Client: The target is an Asp23/Gls24 family envelope stress response protein from Eubacteriales: MEPKNNKATGSMKISEEVVATIVKSVLSEIEGVHSLATRPVAPSEMLMKNASLKPITIYLSADVAAIDICVNLCFGVKLKSIAEQIQQKVKDTVQDMTGIAVSKVNVFVAGAKPKEQA

My starting binder is a nanobody, numbered sequentially rather than by an antibody scheme: QVQLVESGGGSVQPGGSLRLSCVVSGYTFSITSMGWFRQVPGKGLEWVSGINLRSGSTYYADSVKGRFTISQDNAKNTVYLQMNSLKPEDTAMYYCAAEEVIEDLGVILIYWGKGTQVTVSS

Co-folded model of the target and the binder:
């Protein structure tokens, strides 16, 4: 009924671009995250989204967000630890700054890098 | 550690055929999908074909439908791309990619091969 809309619930509507900007800022503060990455998504996801290769995708419905994040990690990080850190920090910050509930944060790891590479 | 190694590239004349292979070492059943991408120097990466390893469903870019066939051999941890009726515009570096889903962590790992060159020229 209300798939993806700018309708206000609780008086203000936050755009997906604002949420994505917050996520980028959070990721830049996490040690062990090297860079954002374009993901080679599952074929079915590619076809459904049709050319959506964005590093950060926000699925916003009824003031609840699901967030997909694609990153390169630094060598030597522990996957479980860094994934939990990303998920918790992104969820907390988005909820704190926007009031939008975050139902999940999926972390796509595109690769590992020895240092900063664009 | 999962690694992907492509092979089967080479030079052929227009109308020819090649079969690319992507061998997965360190395979786990958590790898849920694989696909082929290609890149011409100076251009962006283009999705070519994909396969859902759980369902067996196959998918193709419009530019290759009817000419390319993706398939899997689970006994050898290998995905193939049969390329028939090759055209000069199919010339590119071809990369295999895989997605591994770690559902307990909400993490998806993406692996890339090193690529194999396909050249179609008269």
């Amino acid at each position: 009924m209300e798939p993806k809309n700018n309708k206000a619930t609780g008086s203000m509507k936050i755009s997906e671009e604002v949420v994505a900007t917050i996520v980028k800022s959070v990721l830049s503060e996490i040690e062990g995250v090297h860079s954002l990455a374009t993901r080679p998504v599952a074929p079915s996801e590619m076809l459904m989204k049709n050319a959506s290769l964005k590093p950060i995708t926000i699925y916003l419905s009824a003031d609840v967000a699901a967030i997909d994040i694609c990153v390169n990690l630094c060598f030597g990080v522990k996957l479980k630890s860094i994934a939990e850190q990303i998920q918790q920090k992104v969820k907390d910050t988005v909820q704190d700054m926007t009031g939008i509930a975050v139902s999940k944060v999926n972390v796509f790891v595109a690769g590992a890098k020895p240092k900063e590479q664009a | 550690q999962v690694q992907l190694v492509e092979s089967g590239g080479g030079s052929v004349q227009p109308g020819g055929s090649l079969r690319l292979s992507c061998v997965v070492s360190g395979y786990t059943f958590s790898i849920t999908s694989m696909g082929w991408f290609r890149q011409v120097p100076g251009k962006g990466l283009e999705w070519v074909s994909g396969i859902n390893l759980r369902s067996g469903s196959t998918y193709y870019a419009d530019s290759v439908k009817g000419r390319f066939t993706i398939s899997q051999d689970n006994a050898k941890n290998t995905v193939y791309l049969q390329m028939n009726s090759l055209k000069p515009e199919d010339t590119a570096m071809y990369y295999c990619a895989a997605e591994e889903v770690i559902e307990d962590l909400g993490v998806i790992l993406i692996y890339w091969g090193k690529g194999t060159q396909v050249t179609v020229s008269s």

Where does it sit?

Consultant: Against a strand, a helix and a loop of the target. All structures and binding changes here are computed, not measured. The binder's CDR3 pairs backbone to backbone with target Val107 and Val109 and reaches the helix, while framework residues cover the target loop around Pro40.

Client: Is binding preserved in a candidate with Ser33Asp, Tyr59Trp, Leu109Tyr and Ile110Thr?

Consultant: No, predicted binding is reduced. Originally, Leu109 rests on target Leu79 and Val109, and Ile110 on a patch including target Pro40 and Phe108. Threonine may cover that greasy patch poorly, but no reliable structure emerges to confirm it.

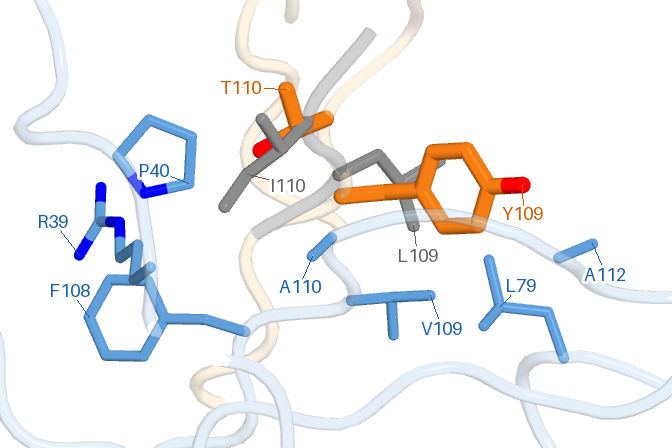
Ile110Thr and Leu109Tyr near target Pro40, Leu79 and Phe108, with old side chains gray, new ones orange and target residues blue. In every panel, a dashed line is a polar contact in that particular model; the text counts only contacts that most of the models share.

Client: Is Glu99Met with Ile102Leu and Ile110Phe an upgrade?

Consultant: No, it's a predicted downgrade. Methionine removes a like charge near target Glu45, and phenylalanine keeps position 110 hydrophobic. Both sound reasonable, and with the binder's placement uncertain, the loss goes unexplained.

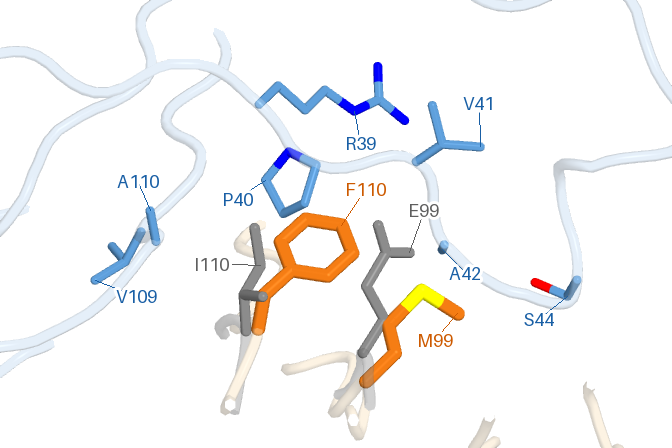
Ile110Phe and Glu99Met near target Arg39, Pro40 and Ala42.

Client: How do Ser33Ile and Ile108Leu affect affinity?

Consultant: Computed affinity decreases. Ser33 grazes target Ala42 and Pro43, while Ile108 lies along the target strand. Leucine lacks the beta-branching that favors strands, which may matter, though the new contacts are unresolved.

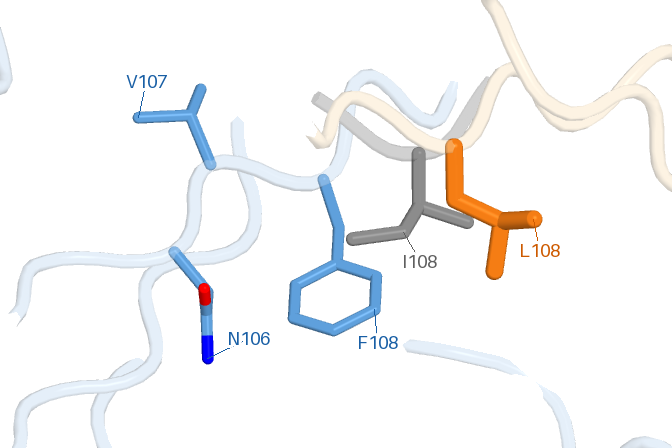
Ile108Leu beside target Asn106, Val107 and Phe108.

Client: Do Ser33His, Gly50Met and Ile108Pro improve complementarity?

Consultant: No, modelled binding worsens, with no dependable placement. Ile108 makes backbone hydrogen bonds with target Val107 and Val109. Proline has no amide hydrogen to donate, so it probably disrupts that pairing.

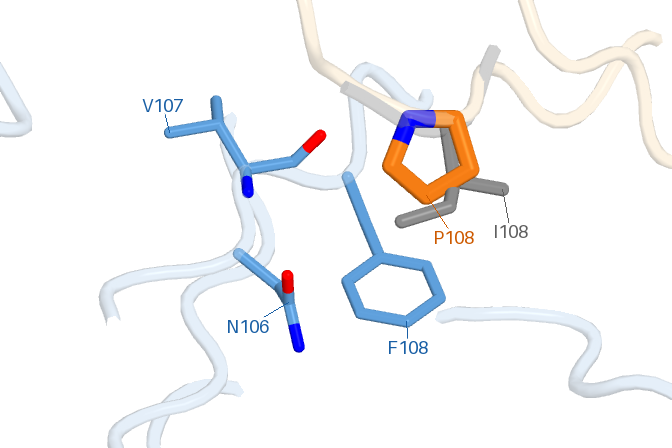
Ile108Pro, laid onto the earlier pose, beside target Asn106, Val107 and Phe108.

Client: Will Gly50Glu, Ile108Thr and Ile110Tyr let the binder engage more strongly?

Consultant: Yes, far more strongly in the prediction, making this the best design so far. Tyr110 keeps isoleucine's packing on target Pro40 and Phe108 and adds a hydrogen bond to target Arg39, plausibly suiting a greasy patch with a polar rim. Thr108 preserves the strand pairing, and Glu50 only brushes target Ala42. The binder also shifts, with Trp112 bonding to the backbone of target Ala110. No single replacement can take the credit, and all three carry forward.

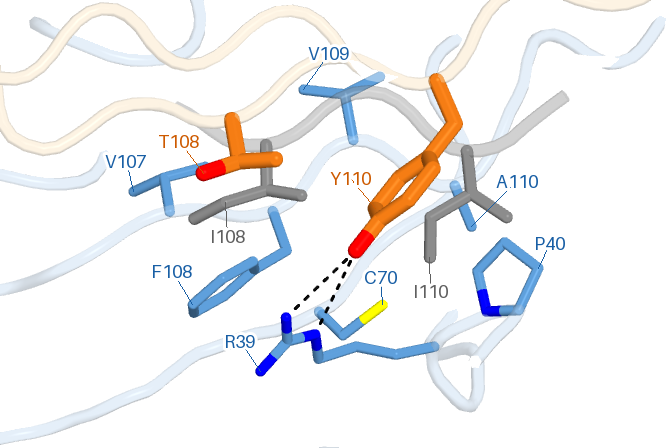
Ile110Tyr and Ile108Thr near target Arg39, Pro40 and Phe108.

Client: Does binding survive Ile102Val, Leu105Val and Gly106Lys?

Consultant: It's predicted to fall sharply. Leu105 and Gly106 both hydrogen-bond through their backbones to target Gln87. New side chains might distort this stretch, but there is no trustworthy structure to show how.

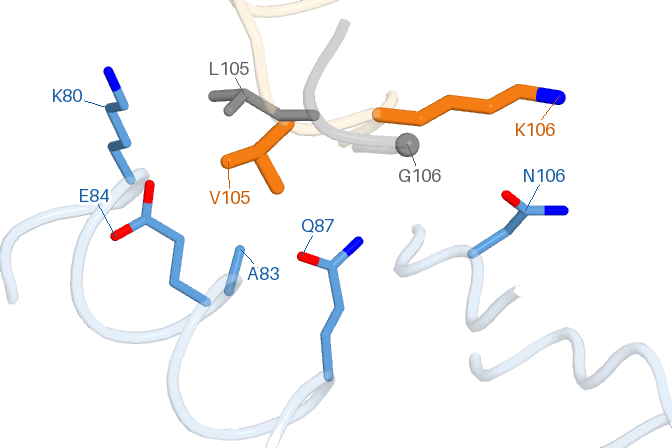
Leu105Val and Gly106Lys near target Lys80, Gln87 and Asn106.

Client: Are Gly106Asn and Thr108Trp an upgrade over the best design so far?

Consultant: No, a computed downgrade. Both new side chains lean on target Asn106, but binder position 106 loses its hydrogen bond to target Gln87, Tyr110 loses its bond to target Arg39, and Phe37 leaves target Pro40. The added packing apparently doesn't compensate.

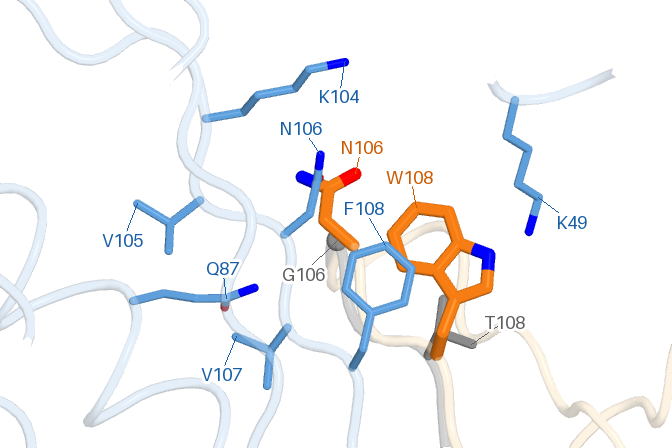
Thr108Trp and Gly106Asn near target Gln87, Asn106 and Phe108.

Client: Evaluate the effect of Thr108Ser and Tyr110Ile on affinity.

Consultant: Predicted affinity drops steeply, and the geometry becomes uncertain. Isoleucine cannot make tyrosine's hydrogen bond to target Arg39, and serine offers target Phe108 less surface than threonine. Either could contribute.

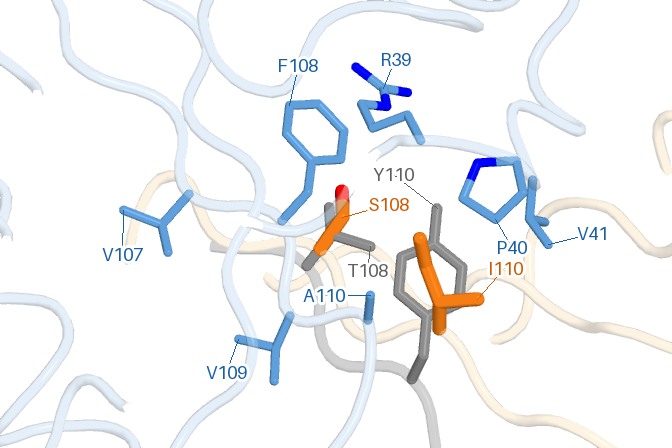
Tyr110Ile and Thr108Ser near target Arg39, Pro40 and Phe108.

Client: Do Glu50Gly, Gly106Asn and Val107Ile improve the fit?

Consultant: No, modelled binding is essentially unchanged. Ile107 keeps valine's contact with target Ala83 and reaches target Gln87, the new asparagine meets target Asn106, and Gly50 makes no lasting contact. The extra contacts bring no clear benefit, so these replacements aren't kept.

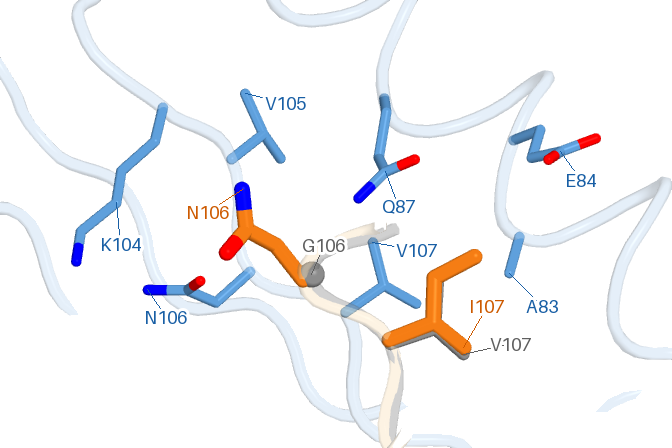
Gly106Asn and Val107Ile near target Ala83, Gln87 and Asn106.

Client: Will Leu105Trp, Leu109Ile and Tyr110Arg make the binder hold more strongly?

Consultant: No, less strongly, by prediction. Trp105 keeps the backbone bond to target Gln87, and Ile109 adds contact with target Lys80. Arg110 bonds to the backbone of target Pro40, but gives up tyrosine's packing and puts a positive charge beside target Arg39, a likely penalty.

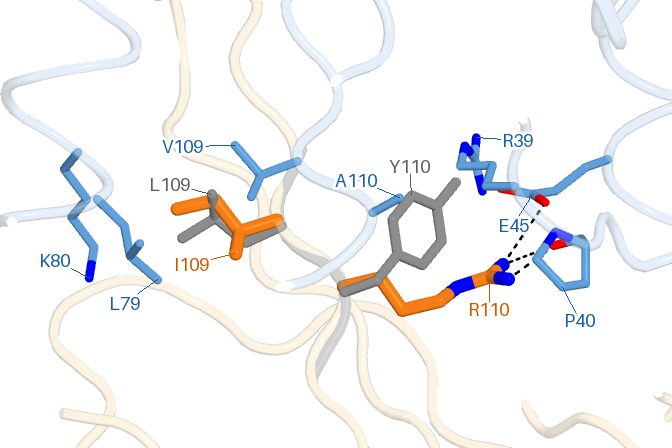
Tyr110Arg and Leu109Ile near target Arg39, Pro40 and Lys80.

Client: Is binding preserved with Gly106Lys and Leu109Ile?

Consultant: Preserved and improved, the model predicts, so this becomes the best design so far. Lys106 retains glycine's backbone bonds and lays its long side chain against target Lys104 and Asn106. Ile109 keeps target Leu79 and Val109 and adds target Lys80. Broader packing may explain the gain, although Tyr110 slips off target Phe108. Each replacement also appears in an earlier losing candidate, so its companions matter.

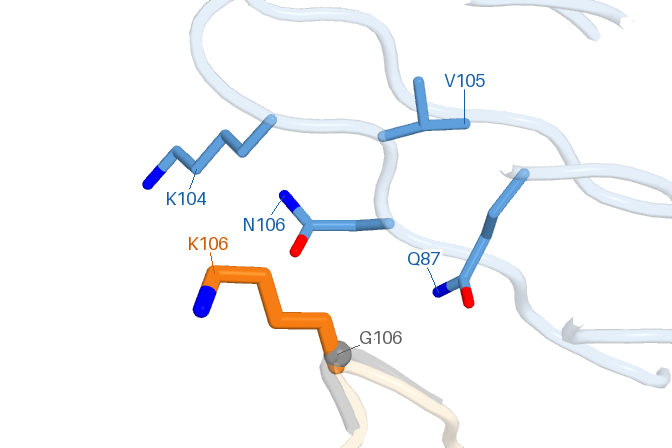
Gly106Lys near target Gln87, Lys104 and Asn106.

Client: Would Glu50Arg, Lys106Asn, Val107Trp and Tyr110Ile be an upgrade?

Consultant: No, a large predicted downgrade, without a credible pose. In the best design so far, Glu50 forms a salt bridge with target Lys49, which arginine would tend to repel. Tryptophan may crowd target Ala83, and isoleucine again removes tyrosine's hydroxyl.

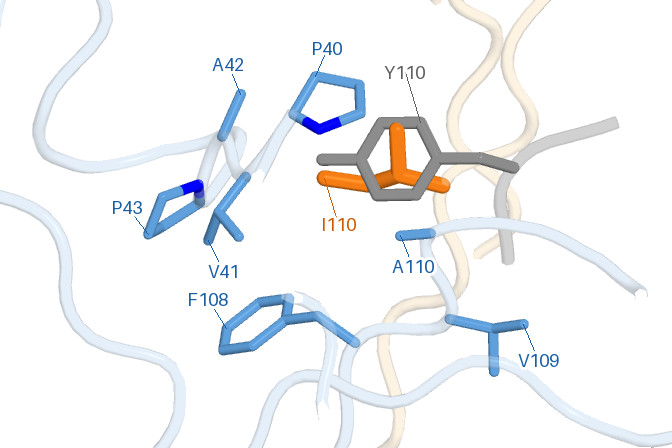
Tyr110Ile near target Pro40, Phe108 and Ala110.

Client: What do Val107Ile, Thr108Trp and Ile109Leu do to affinity?

Consultant: Computed affinity decreases greatly. Ile107 gains target Gln87 and Trp108 gains target Asn106, while Leu109 releases target Lys80. Elsewhere, Lys106 leaves target Lys104, and target Arg39 loses both a salt bridge from binder Glu99 and the hydrogen bond from binder Tyr110. Those losses may outweigh the new packing.

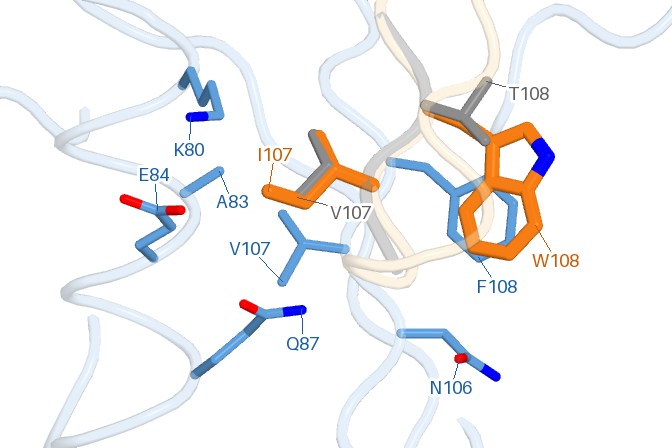
Thr108Trp and Val107Ile near target Ala83, Gln87 and Phe108.

Client: Do Glu50Gly, Val107Ile and Thr108Trp improve complementarity?

Consultant: No, expected binding is about the same, so nothing is kept. Ile107 and Trp108 again add packing, but Gly50 forfeits the salt bridge to target Lys49. The binder shifts, moving Phe37 from target Pro40 to Pro43 and bringing Ser33 against target Ser44. Gains and losses seem to cancel.

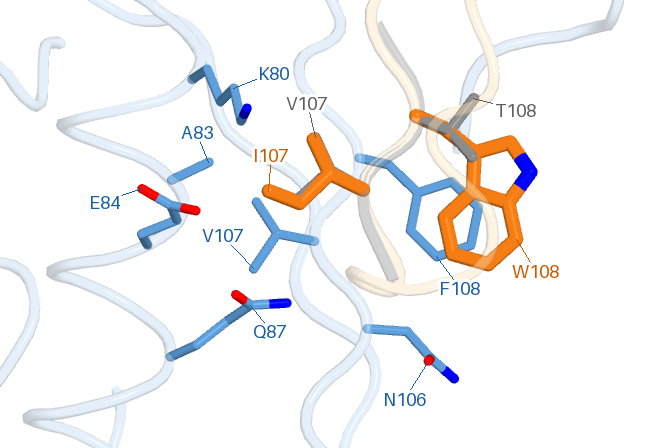
Thr108Trp and Val107Ile near target Gln87, Asn106 and Phe108.

Client: Will Glu100Gly, Ile102Leu and Val107Ala let the binder engage the target more strongly?

Consultant: No, far less strongly in the prediction. All three original residues face the target helix: Glu100 forms a salt bridge with target Lys80, Ile102 rests against that same lysine, and binder Val107 sits on target Ala83. Glycine removes the charge and alanine offers less surface, which could loosen the hold on the helix, though this candidate's placement is too uncertain to tell.

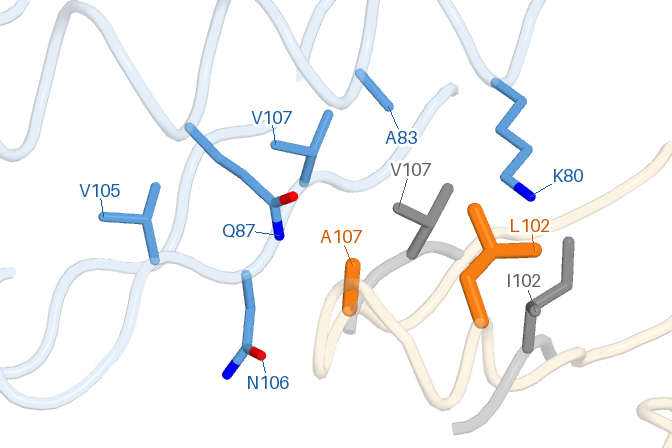
Val107Ala and Ile102Leu near target Lys80, Ala83 and Gln87.

Client: Is binding preserved with Glu50Gly, Val107Ile, Thr108Trp and Ile109Leu?

Consultant: Predicted binding is preserved and improved, and all four enter the best design so far. Ile107 spans target Ala83 and Gln87, Trp108 covers target Asn106 and Phe108, and Leu109 retains only target Val109. The salt bridges to target Lys49 and Arg39 go, but the binder resettles, with Ser33 hydrogen-bonding to the side chain and backbone of target Ser44 and Phe37 meeting target Met46.

The same set fares far worse with Glu50 and only breaks even with Ile109, so both Gly50 and Leu109 matter here. Perhaps glycine makes room for the target loop while leucine accommodates the shift.

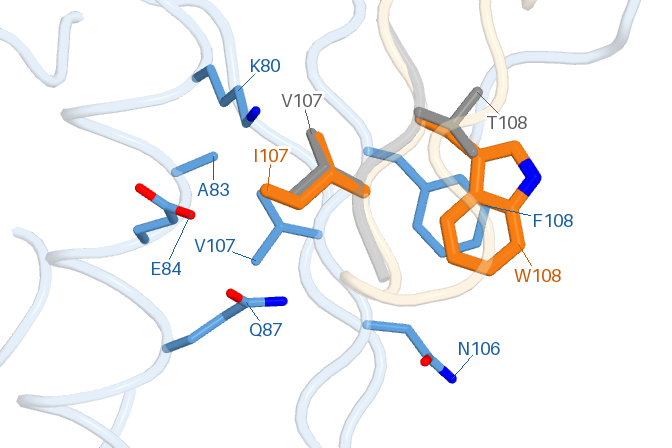
Thr108Trp and Val107Ile near target Ala83, Gln87, Asn106 and Phe108.

Client: Are Tyr59Trp, Leu105Ile and Ile107Phe an upgrade over the best design so far?

Consultant: No, a steep computed downgrade. Tyr59 lies against target Ser44 and Leu47, Leu105 against target Lys80, and Ile107 against target Ala83 and Gln87. The bulkier aromatic side chains may crowd the loop and helix, but without a reliable structure that remains a guess.

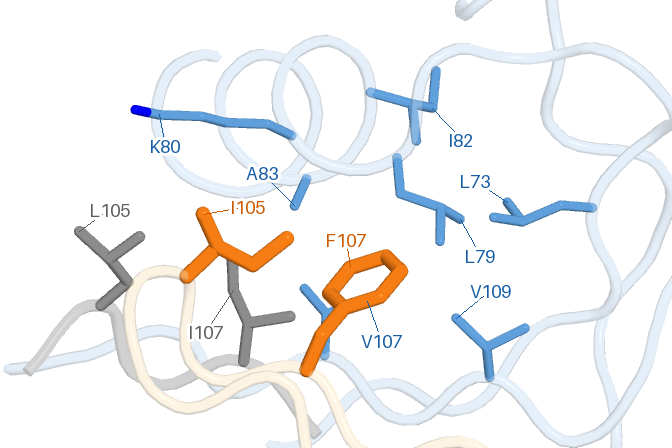
Ile107Phe and Leu105Ile near target Leu79, Lys80 and Ala83.

Client: Which design is best overall?

Consultant: The one that differs from the start by Gly106Lys, Val107Ile, Ile108Trp and Ile110Tyr, with positions 50 and 109 back at their original residues. It is predicted to bind far better than the starting nanobody, and its interface is modelled with confidence: QVQLVESGGGSVQPGGSLRLSCVVSGYTFSITSMGWFRQVPGKGLEWVSGINLRSGSTYYADSVKGRFTISQDNAKNTVYLQMNSLKPEDTAMYYCAAEEVIEDLKIWLYYWGKGTQVTVSS

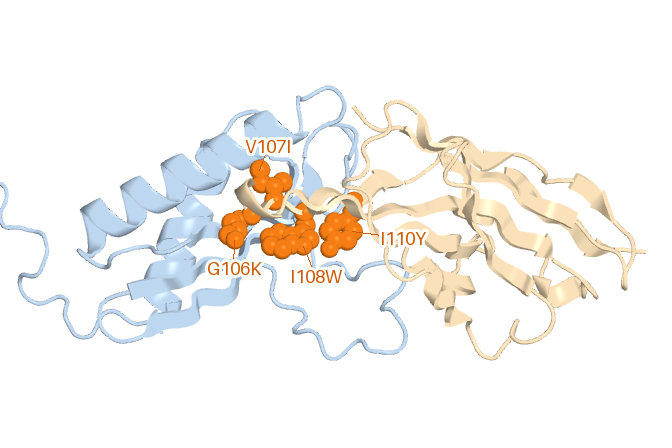
The whole final complex, with the target pale blue, the binder pale orange and the side chains that differ from the start as orange spheres.

Client: So what does this target want from a binder?

Consultant: The predictions favor a CDR3 that extends the target's sheet, with binder positions 106, 108 and 110 pairing through their backbones with target Val107 and Val109. Along that stretch they favor a long lysine at 106 over target Asn106, a medium branched side chain at 107 against target Ala83, an aliphatic one at 109 against target Val109, and tyrosine at 110 across target Pro40 and Ala110. Tryptophan at 108 covers target Asn106 and Phe108, but among these candidates it comes out ahead only alongside binder Gly50 and Leu109. In that arrangement, binder Ser33 bonds to target Ser44, while binder Phe37, Trp47 and Tyr59 cover target Met46 and Leu47.

The predictions argue against proline in the paired strand, a positive charge beside target Arg39, and either alanine or an aromatic ring at binder position 107. Every candidate that replaces binder Ser33, Tyr59, Ile102, Leu105 or Tyr110 also fares worse. Those replacements always come with others, so they are warnings rather than isolated causes.